Biochemist: The target is cofilin from sordariomyceta, with this sequence: MSSSGVSVDPDCLEKYNELKSQKKHKFIIFKMSDDYKSILVEEASKNEDWEYFREKLLSARSVQKNGQMAKDPRYAIYDFHYQLTDGEGYRNKIVFLAWSPDDSGVKPKMVYASSKGSLKKSLDGIAYDFQLNDSEDIEYDSIVKNISRAKAGSSAP

The starting minibinder is: QLFSAEELEAEFERIMQLRFRRLERRLARRGMSEEEYEAAFAKFFAQYIKFEAEIERRARRHQ

Backbone model:
Amino acid sequence: MSSSGVSVDPDCLEKYNELKSQKKHKFIIFKMSDDYKSILVEEASKNEDWEYFREKLLSARSVQKNGQMAKDPRYAIYDFHYQLTDGEGYRNKIVFLAWSPDDSGVKPKMVYASSKGSLKKSLDGIAYDFQLNDSEDIEYDSIVKNISRAKAGSSAP
Amino acid sequence: QLFSAEELEAEFERIMQLRFRRLERRLARRGMSEEEYEAAFAKFFAQYIKFEAEIERRARRHQ
Repeated sequence: MSSSGVSVDPDCLEKYNELKSQKKHKFIIFKMSDDYKSILVEEASKNEDWEYFREKLLSARSVQKNGQMAKDPRYAIYDFHYQLTDGEGYRNKIVFLAWSPDDSGVKPKMVYASSKGSLKKSLDGIAYDFQLNDSEDIEYDSIVKNISRAKAGSSAP
Repeated sequence: QLFSAEELEAEFERIMQLRFRRLERRLARRGMSEEEYEAAFAKFFAQYIKFEAEIERRARRHQ
């Protein structure tokens, strides 16, 4: 049970373990239920095309109280395949991505911000956790750059 | 106040977006733990819900 009052649906951990231990998924996208009481799996996918994943986040929407569709946050897990230097072998690291578009509504942004820790506590083995706010943040090269910066800063205790 | 219900809700959203960004910046400067960040946003969310309900009540009464 999360401290924020938002519960993590058991399918979230099930899909994560399938990704981490069995490599059955390349990524998982999580969303809040419409009543903001639960975190649910929206999609678990084997599709290895980063652009497919990127479009899923960019197209994420919810219905506002006024009936209009608006951009909406998501959480995601990605088994990220990358190399930092040409000629160096590729690596795979599980990354947690908090997608919070700058132009999404305040209420969803607050709910996602206050509930992130509850989800992450269920998901052991996350190597990096990145906050993403606009379309440039979810470009492949931007994620590689974030990993590079995180490794450079990890020399401290 | 001469605002329609739609205008009241839009102004509320605008103000709350500003307050959210100010809170976000303040928390980033303080070097808070993840638990402290979550508690601050949870407190802000509780206040947001109370104000949202009051604004909706006022908007209905002006119908």

Structural biologist: Every structure and effect on binding here is a computational judgment of a modelled interface, not a measurement.

Biochemist: The first variant has E to D at position 56 and R to E at position 61. Binder E56 forms a salt bridge with target K65, while R61 has no steady contact. Does this reduce affinity?

Structural biologist: No, predicted affinity stays about level, so the baseline, our best design so far, stands. D56 still reaches K65, and E61 makes no lasting contact. That bridge apparently tolerates a shorter acid.

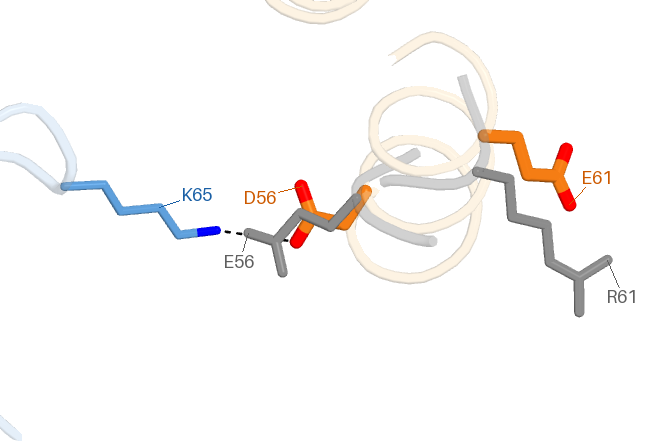
E to D at position 56 and R to E at position 61, with target K65; close-ups show old side chains gray, new ones orange and target residues blue. Each close-up shows one of several predicted models, with close polar atoms joined by dashes; only those that persist from model to model count as bonds in the text.

Biochemist: Binder E38 hydrogen-bonds to the target's G117 backbone, and Y48 rests against V106, K107 and M110. With E to D at position 38 and Y to K at position 48, would binding strengthen?

Structural biologist: No, it is predicted to weaken sharply, with no reliable placement of the binder. I suspect the lysine, which replaces a ring covering nonpolar surface with a positive charge near target K107.

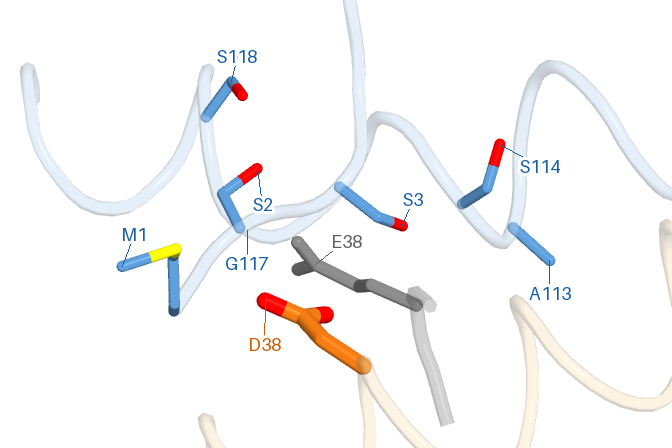
E to D at position 38, with target S114, G117 and S118.

Biochemist: Would F to E at position 20 and Y to E at position 48 make any difference? Both rings touch target M110, with F20 also against K109 and Y48 against V106 and K107.

Structural biologist: Yes, modelled binding is far weaker, and the pose becomes uncertain. Acids might seem suited to those lysines, but burying charge against methionine and valine is probably too costly.

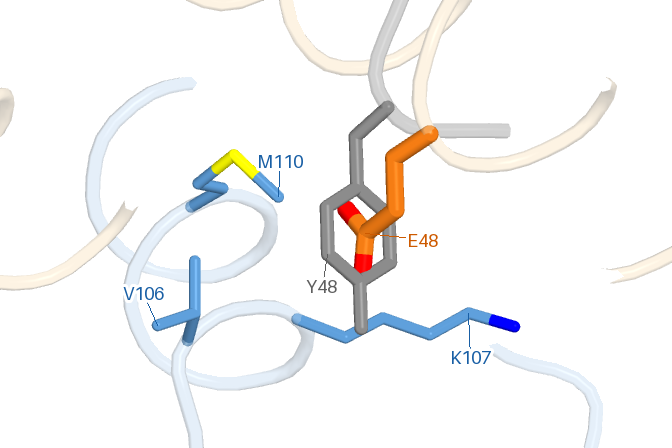
Y to E at position 48, laid onto the earlier design's pose, with target V106, K107 and M110.

Biochemist: Binder E34 and E52 form salt bridges with target K120 and K107, respectively. Should I expect a boost from E to Y at position 34 and E to Q at position 52?

Structural biologist: No, expect a steep decline, with no dependable pose. Both acids are gone, but I can't separate lost charge pairing from a poor fit of the bulky tyrosine.

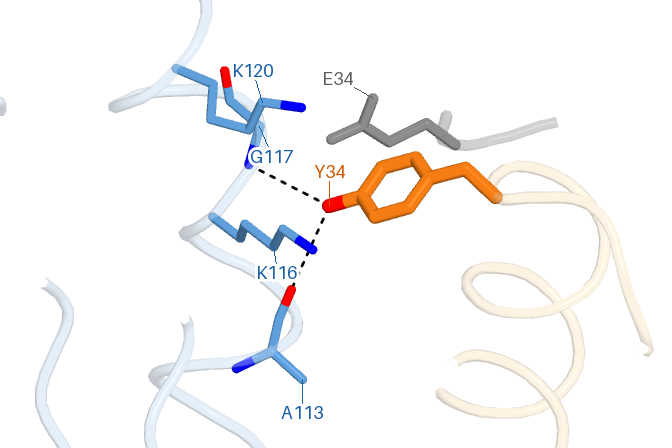
E to Y at position 34, with target K116, G117 and K120.

Biochemist: Binder F20 and F44 both lean on target M110. Do F to E at position 20 and F to E at position 44 lower affinity?

Structural biologist: Yes, predicted affinity falls, and the binder has no convincing placement. The likely trouble is surrounding an oily methionine with carboxylates, which prefer water.

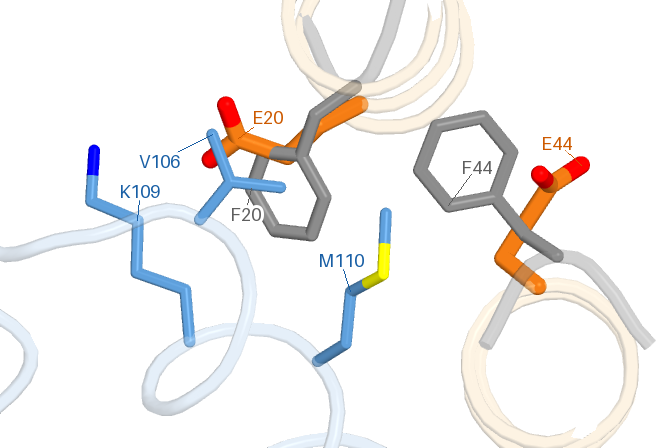
F to E at positions 20 and 44, with target V106, K109 and M110.

Biochemist: Binder E13 touches target V106 and hydrogen-bonds to its backbone, while F44 contacts M110. If the binder carried E to A at position 13 and F to G at position 44, would it bind more tightly?

Structural biologist: No, it is expected to bind much more weakly, and its position is unresolved. Alanine cannot make that hydrogen bond, while glycine removes the packing and tends to destabilize helices. Either could be responsible.

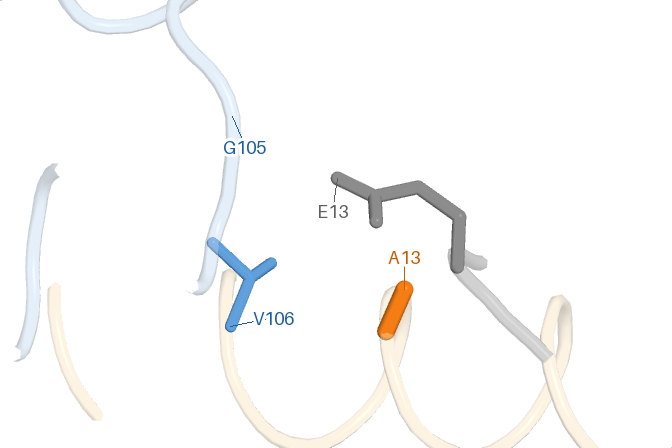
E to A at position 13, with target G105 and V106.

Biochemist: Binder R21 sits near the like charge of target K109, and E34 pairs with K120. Would R to Y at position 21 and E to D at position 34 change binding?

Structural biologist: No, the prediction is essentially the same, so neither is kept. Y21 only grazes target D102, and D34 retains the K120 bridge but approaches the negative D129. Binder E24 gains a hydrogen bond to Q131, while E38 loses its bond to G117. These shifts may cancel.

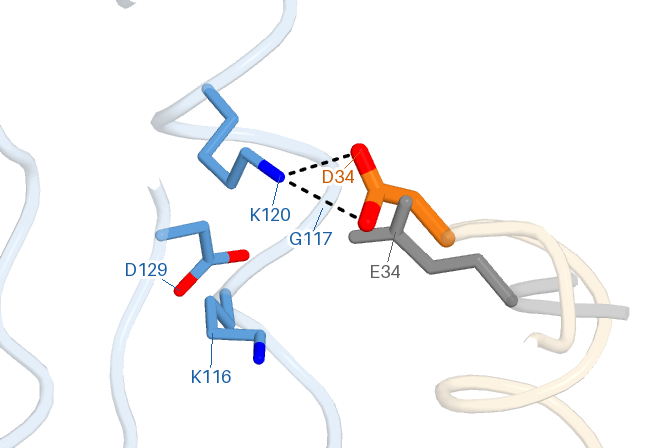
E to D at position 34, with target K120 and D129.

Biochemist: Should I expect stronger binding from E to R at position 52 and E to F at position 56? These glutamates pair with target K107 and K65.

Structural biologist: No, expect a large drop, with no trustworthy pose. Neither replacement can form those salt bridges, and arginine probably repels the lysines.

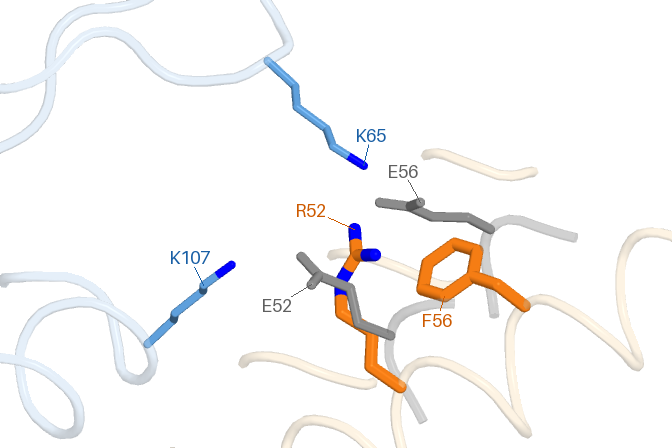
E to R at position 52 and E to F at position 56, with target K65 and K107.

Biochemist: Do E to D at position 13 and E to Q at position 34 reduce affinity? The original residues bond to the target's V106 backbone and K120 side chain.

Structural biologist: Yes, computed affinity is lower, and the pose is in doubt. Aspartate may be too short to reach the backbone, and glutamine gives up a charge pair, but this variant can't distinguish the two.

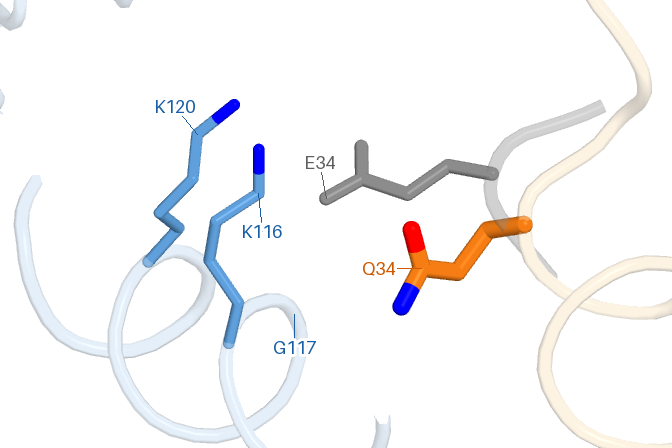
E to Q at position 34, laid onto the earlier design's pose, with target K116, G117 and K120.

Biochemist: Binder E34 pairs with target K120, and F45 lies against K107, M110 and V111. With E to Q at position 34 and F to L at position 45, would binding get stronger?

Structural biologist: Yes, it is predicted to strengthen, and this becomes the baseline. Q34 settles against target G117, while L45 keeps M110 and V111 but leaves K107. Leucine may fit that nonpolar patch better. The K120 bridge looks dispensable, which points to D13 as the previous variant's problem.

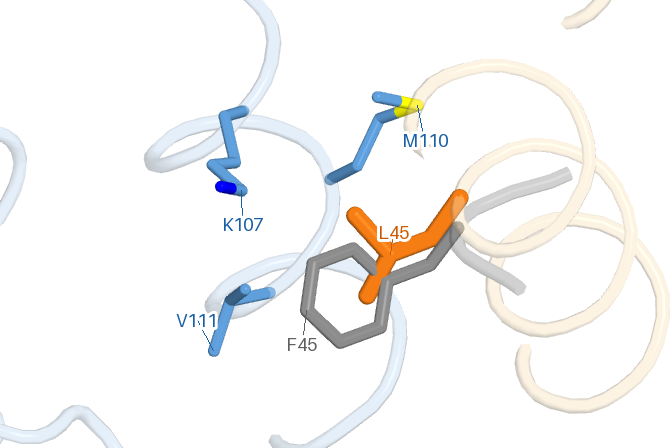
F to L at position 45, with target K107, M110 and V111.

Biochemist: Would R to K at position 19 and E to D at position 38 alter binding? R19 has no stable contact, while E38 now touches target S114 besides bonding to the G117 backbone.

Structural biologist: Yes, modelled binding is stronger, and both carry forward. D38 makes the same contacts and K19 makes no steady ones, so contacts don't explain the gain. Tolerance of D38 does reinforce my earlier suspicion of K48.

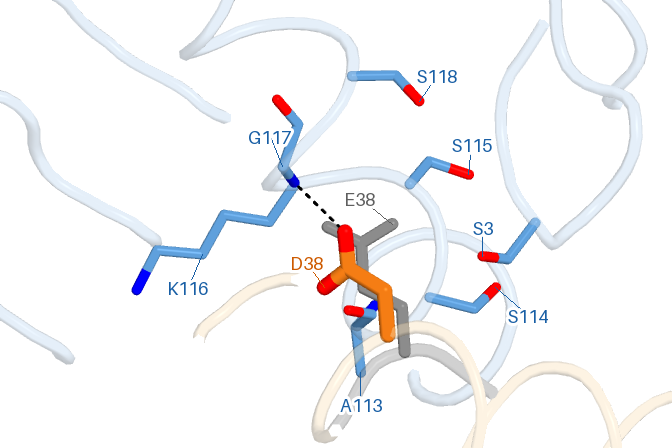
E to D at position 38, with target S114 and G117.

Biochemist: Binder M16 rests on target V106, and F41 on A113 and S114. Should I expect a boost from M to Y at position 16 and F to Y at position 41?

Structural biologist: Yes, the prediction favors one, and both join the baseline. The tyrosines keep those partners, binder E24 gains a hydrogen bond to target Q131, and D38 slips off S114. A ring at 16 may cover V106 better, though neither substitution is isolated.

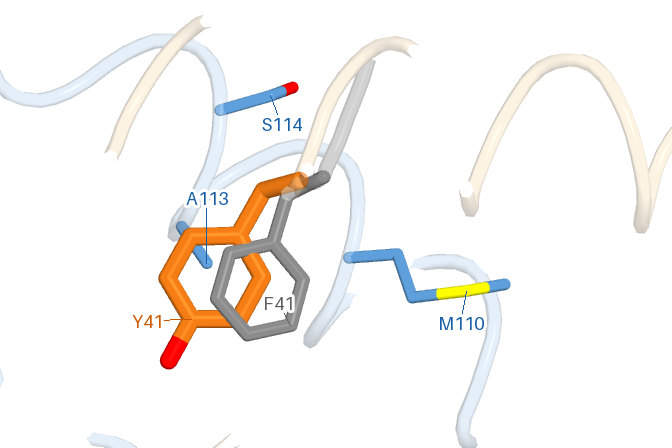
F to Y at position 41, with target M110, A113 and S114.

Biochemist: Do E to N at position 13 and L to M at position 45 cost affinity? E13 holds target V106 by packing and a backbone hydrogen bond, and L45 touches M110 and V111.

Structural biologist: Yes, predicted affinity falls a long way. N13 loses the bond and hardly reaches V106, and D38 loses its bond to G117. M45 adds contact with target K107, evidently not enough to compensate. I suspect the shorter, neutral residue at 13, although methionine could contribute.

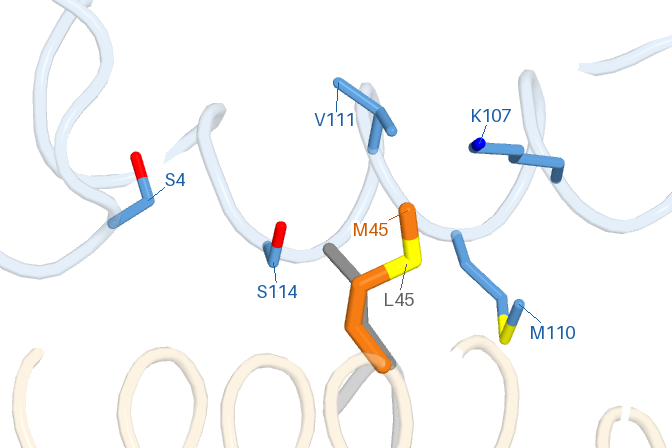
L to M at position 45, with target K107, M110 and V111.

Biochemist: If the binder carried E to Q at position 13 and F to Y at position 20, would binding improve? E13 bonds to the target's V106 backbone, and F20 now touches V106, K109, M110 and A113.

Structural biologist: No, it is expected to weaken. Q13 only brushes V106, and Y20 retains just K109 and M110, though Q34 picks up target K116. Glutamine matches glutamate's length, so the carboxylate itself may matter as an acceptor for the backbone NH. The added hydroxyl at 20 may also fit poorly.

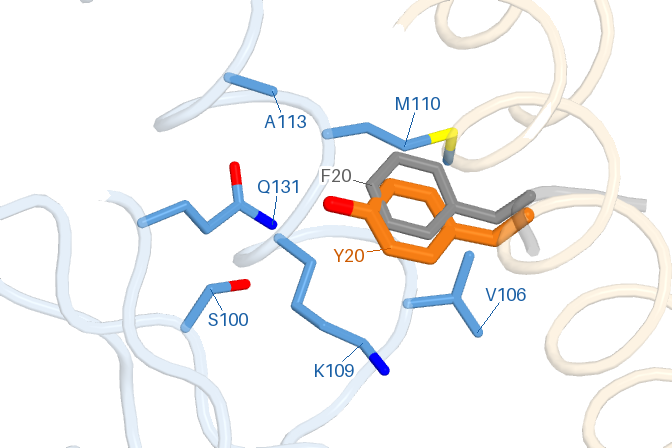
F to Y at position 20, with target V106, K109, M110 and A113.

Biochemist: Would A to Q at position 5 and F to L at position 44 make a difference? A5 has no persistent contact, and F44 leans on target M110.

Structural biologist: Yes, computed binding is stronger, and both are kept. Q5 makes no steady contact either, L44 stays on M110, and D38 regains target S114. Given the glutamate and glycine variants, position 44 seems to need nonpolar bulk, but not necessarily a ring.

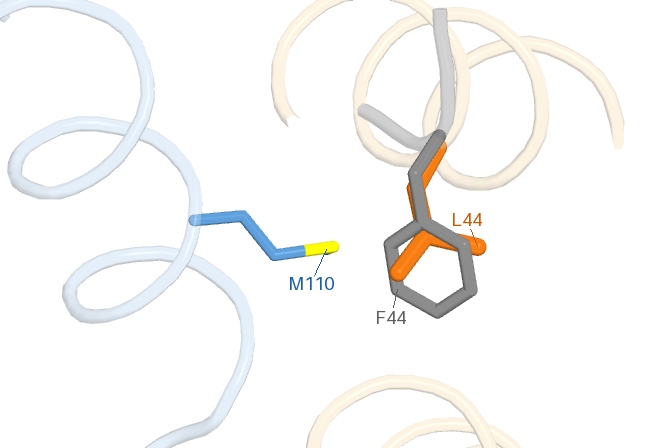
F to L at position 44, with target M110.

Biochemist: Binder Q17 touches target V106 and hydrogen-bonds to K109 and the S104 backbone, while Y41 covers A113 and S114. Should I expect a gain from Q to Y at position 17 and Y to Q at position 41?

Structural biologist: No, expect a large decline. Y17 lies against V106 and K109 without those hydrogen bonds, and Q41 keeps its partners with a smaller surface. Binder E24, Q34 and D38 also lose contact with Q131, G117 and S114, respectively. Losing the amide at 17 plausibly hurts, but so might losing the ring at 41.

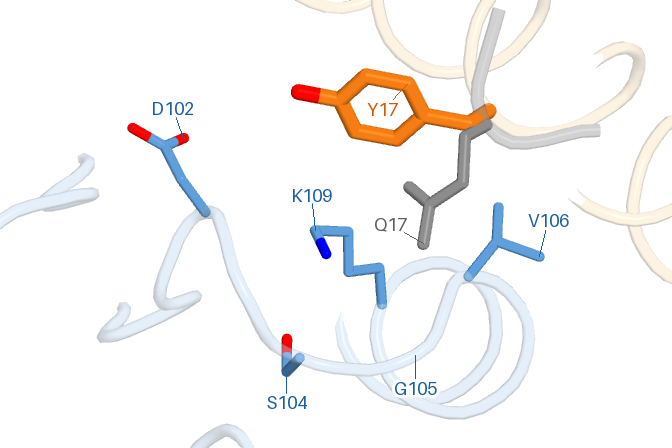
Q to Y at position 17, with target S104, V106 and K109.

Biochemist: Do Y to F at position 41 and E to D at position 56 reduce affinity? Y41 sits on target A113 and S114, and E56 pairs with K65.

Structural biologist: No, predicted affinity is about unchanged, so the baseline stays. Both replacements keep their partners, though E24 loses its bond to target Q131. That bond and the hydroxyl at 41 seem to matter little, hinting that Y16 drove the earlier gain.

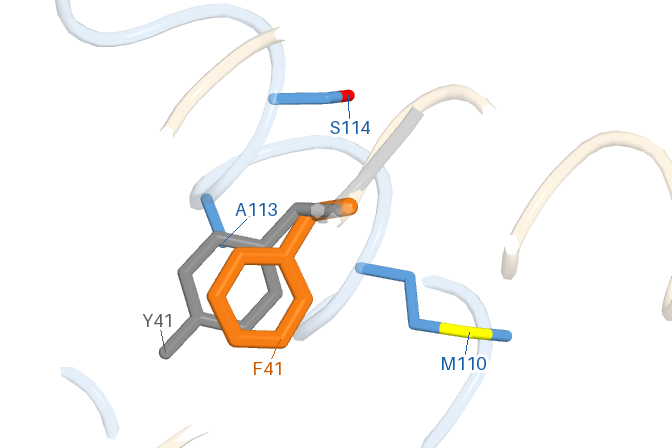
Y to F at position 41, with target M110, A113 and S114.

Biochemist: Binder D38 touches target S114 and bonds to the G117 backbone, and E52 pairs with K107. With D to Y at position 38 and E to D at position 52, would binding strengthen?

Structural biologist: No, modelled binding weakens. Y38 rests on target K116 and G117 without the hydrogen bond, and Q34 loses G117. D52 switches from K107 to K65. The ring may crowd its site, and the shorter acid may fall short of K107.

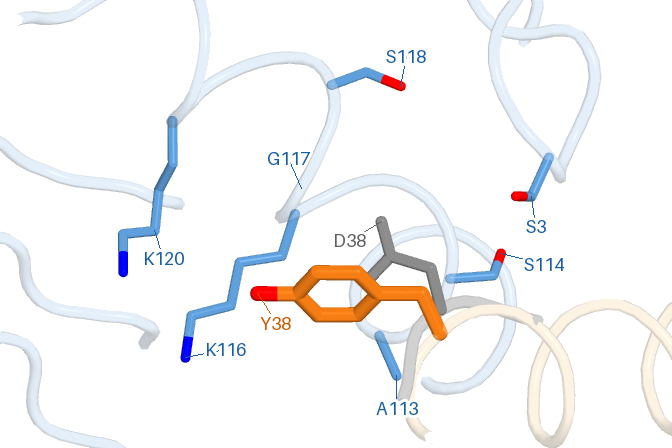
D to Y at position 38, with target S114, K116 and G117.

Biochemist: Which design is best overall?

Structural biologist: The one carrying Q5, Y16, K19, Q34, D38, Y41, L44 and L45. It is predicted to bind far better than the start, with a confidently modelled interface: QLFSQEELEAEFERIYQLKFRRLERRLARRGMSQEEYDAAYAKLLAQYIKFEAEIERRARRHQ

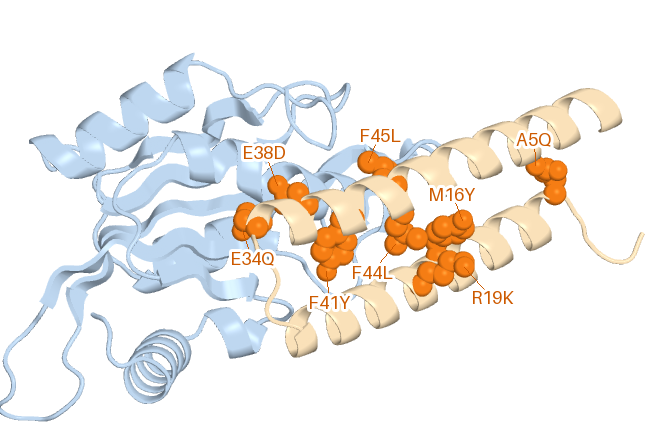
The final complex, with the target pale blue, the binder pale orange and side chains that differ from the start as orange spheres.

Biochemist: What does this target want from a binder?

Structural biologist: The predictions favor nonpolar cover over the target helix bearing V106, M110, V111 and A113. The binder supplies it with rings at 16, 20, 41 and 48 and leucines at 44 and 45. Around that core, they favor E13 and Q17 bonding to the target's V106 and S104 backbones, an acid at 38 for G117, glutamate at 52 for K107, and either acid at 56 for K65. Position 34 can do without its charge.

They disfavor charges at 20, 44 or 48, glycine at 44, replacing E13 even with close relatives, tyrosine at 17 or 38, and removing the acids facing K107 and K65. Since substitutions come in pairs throughout, each single-position preference remains an inference.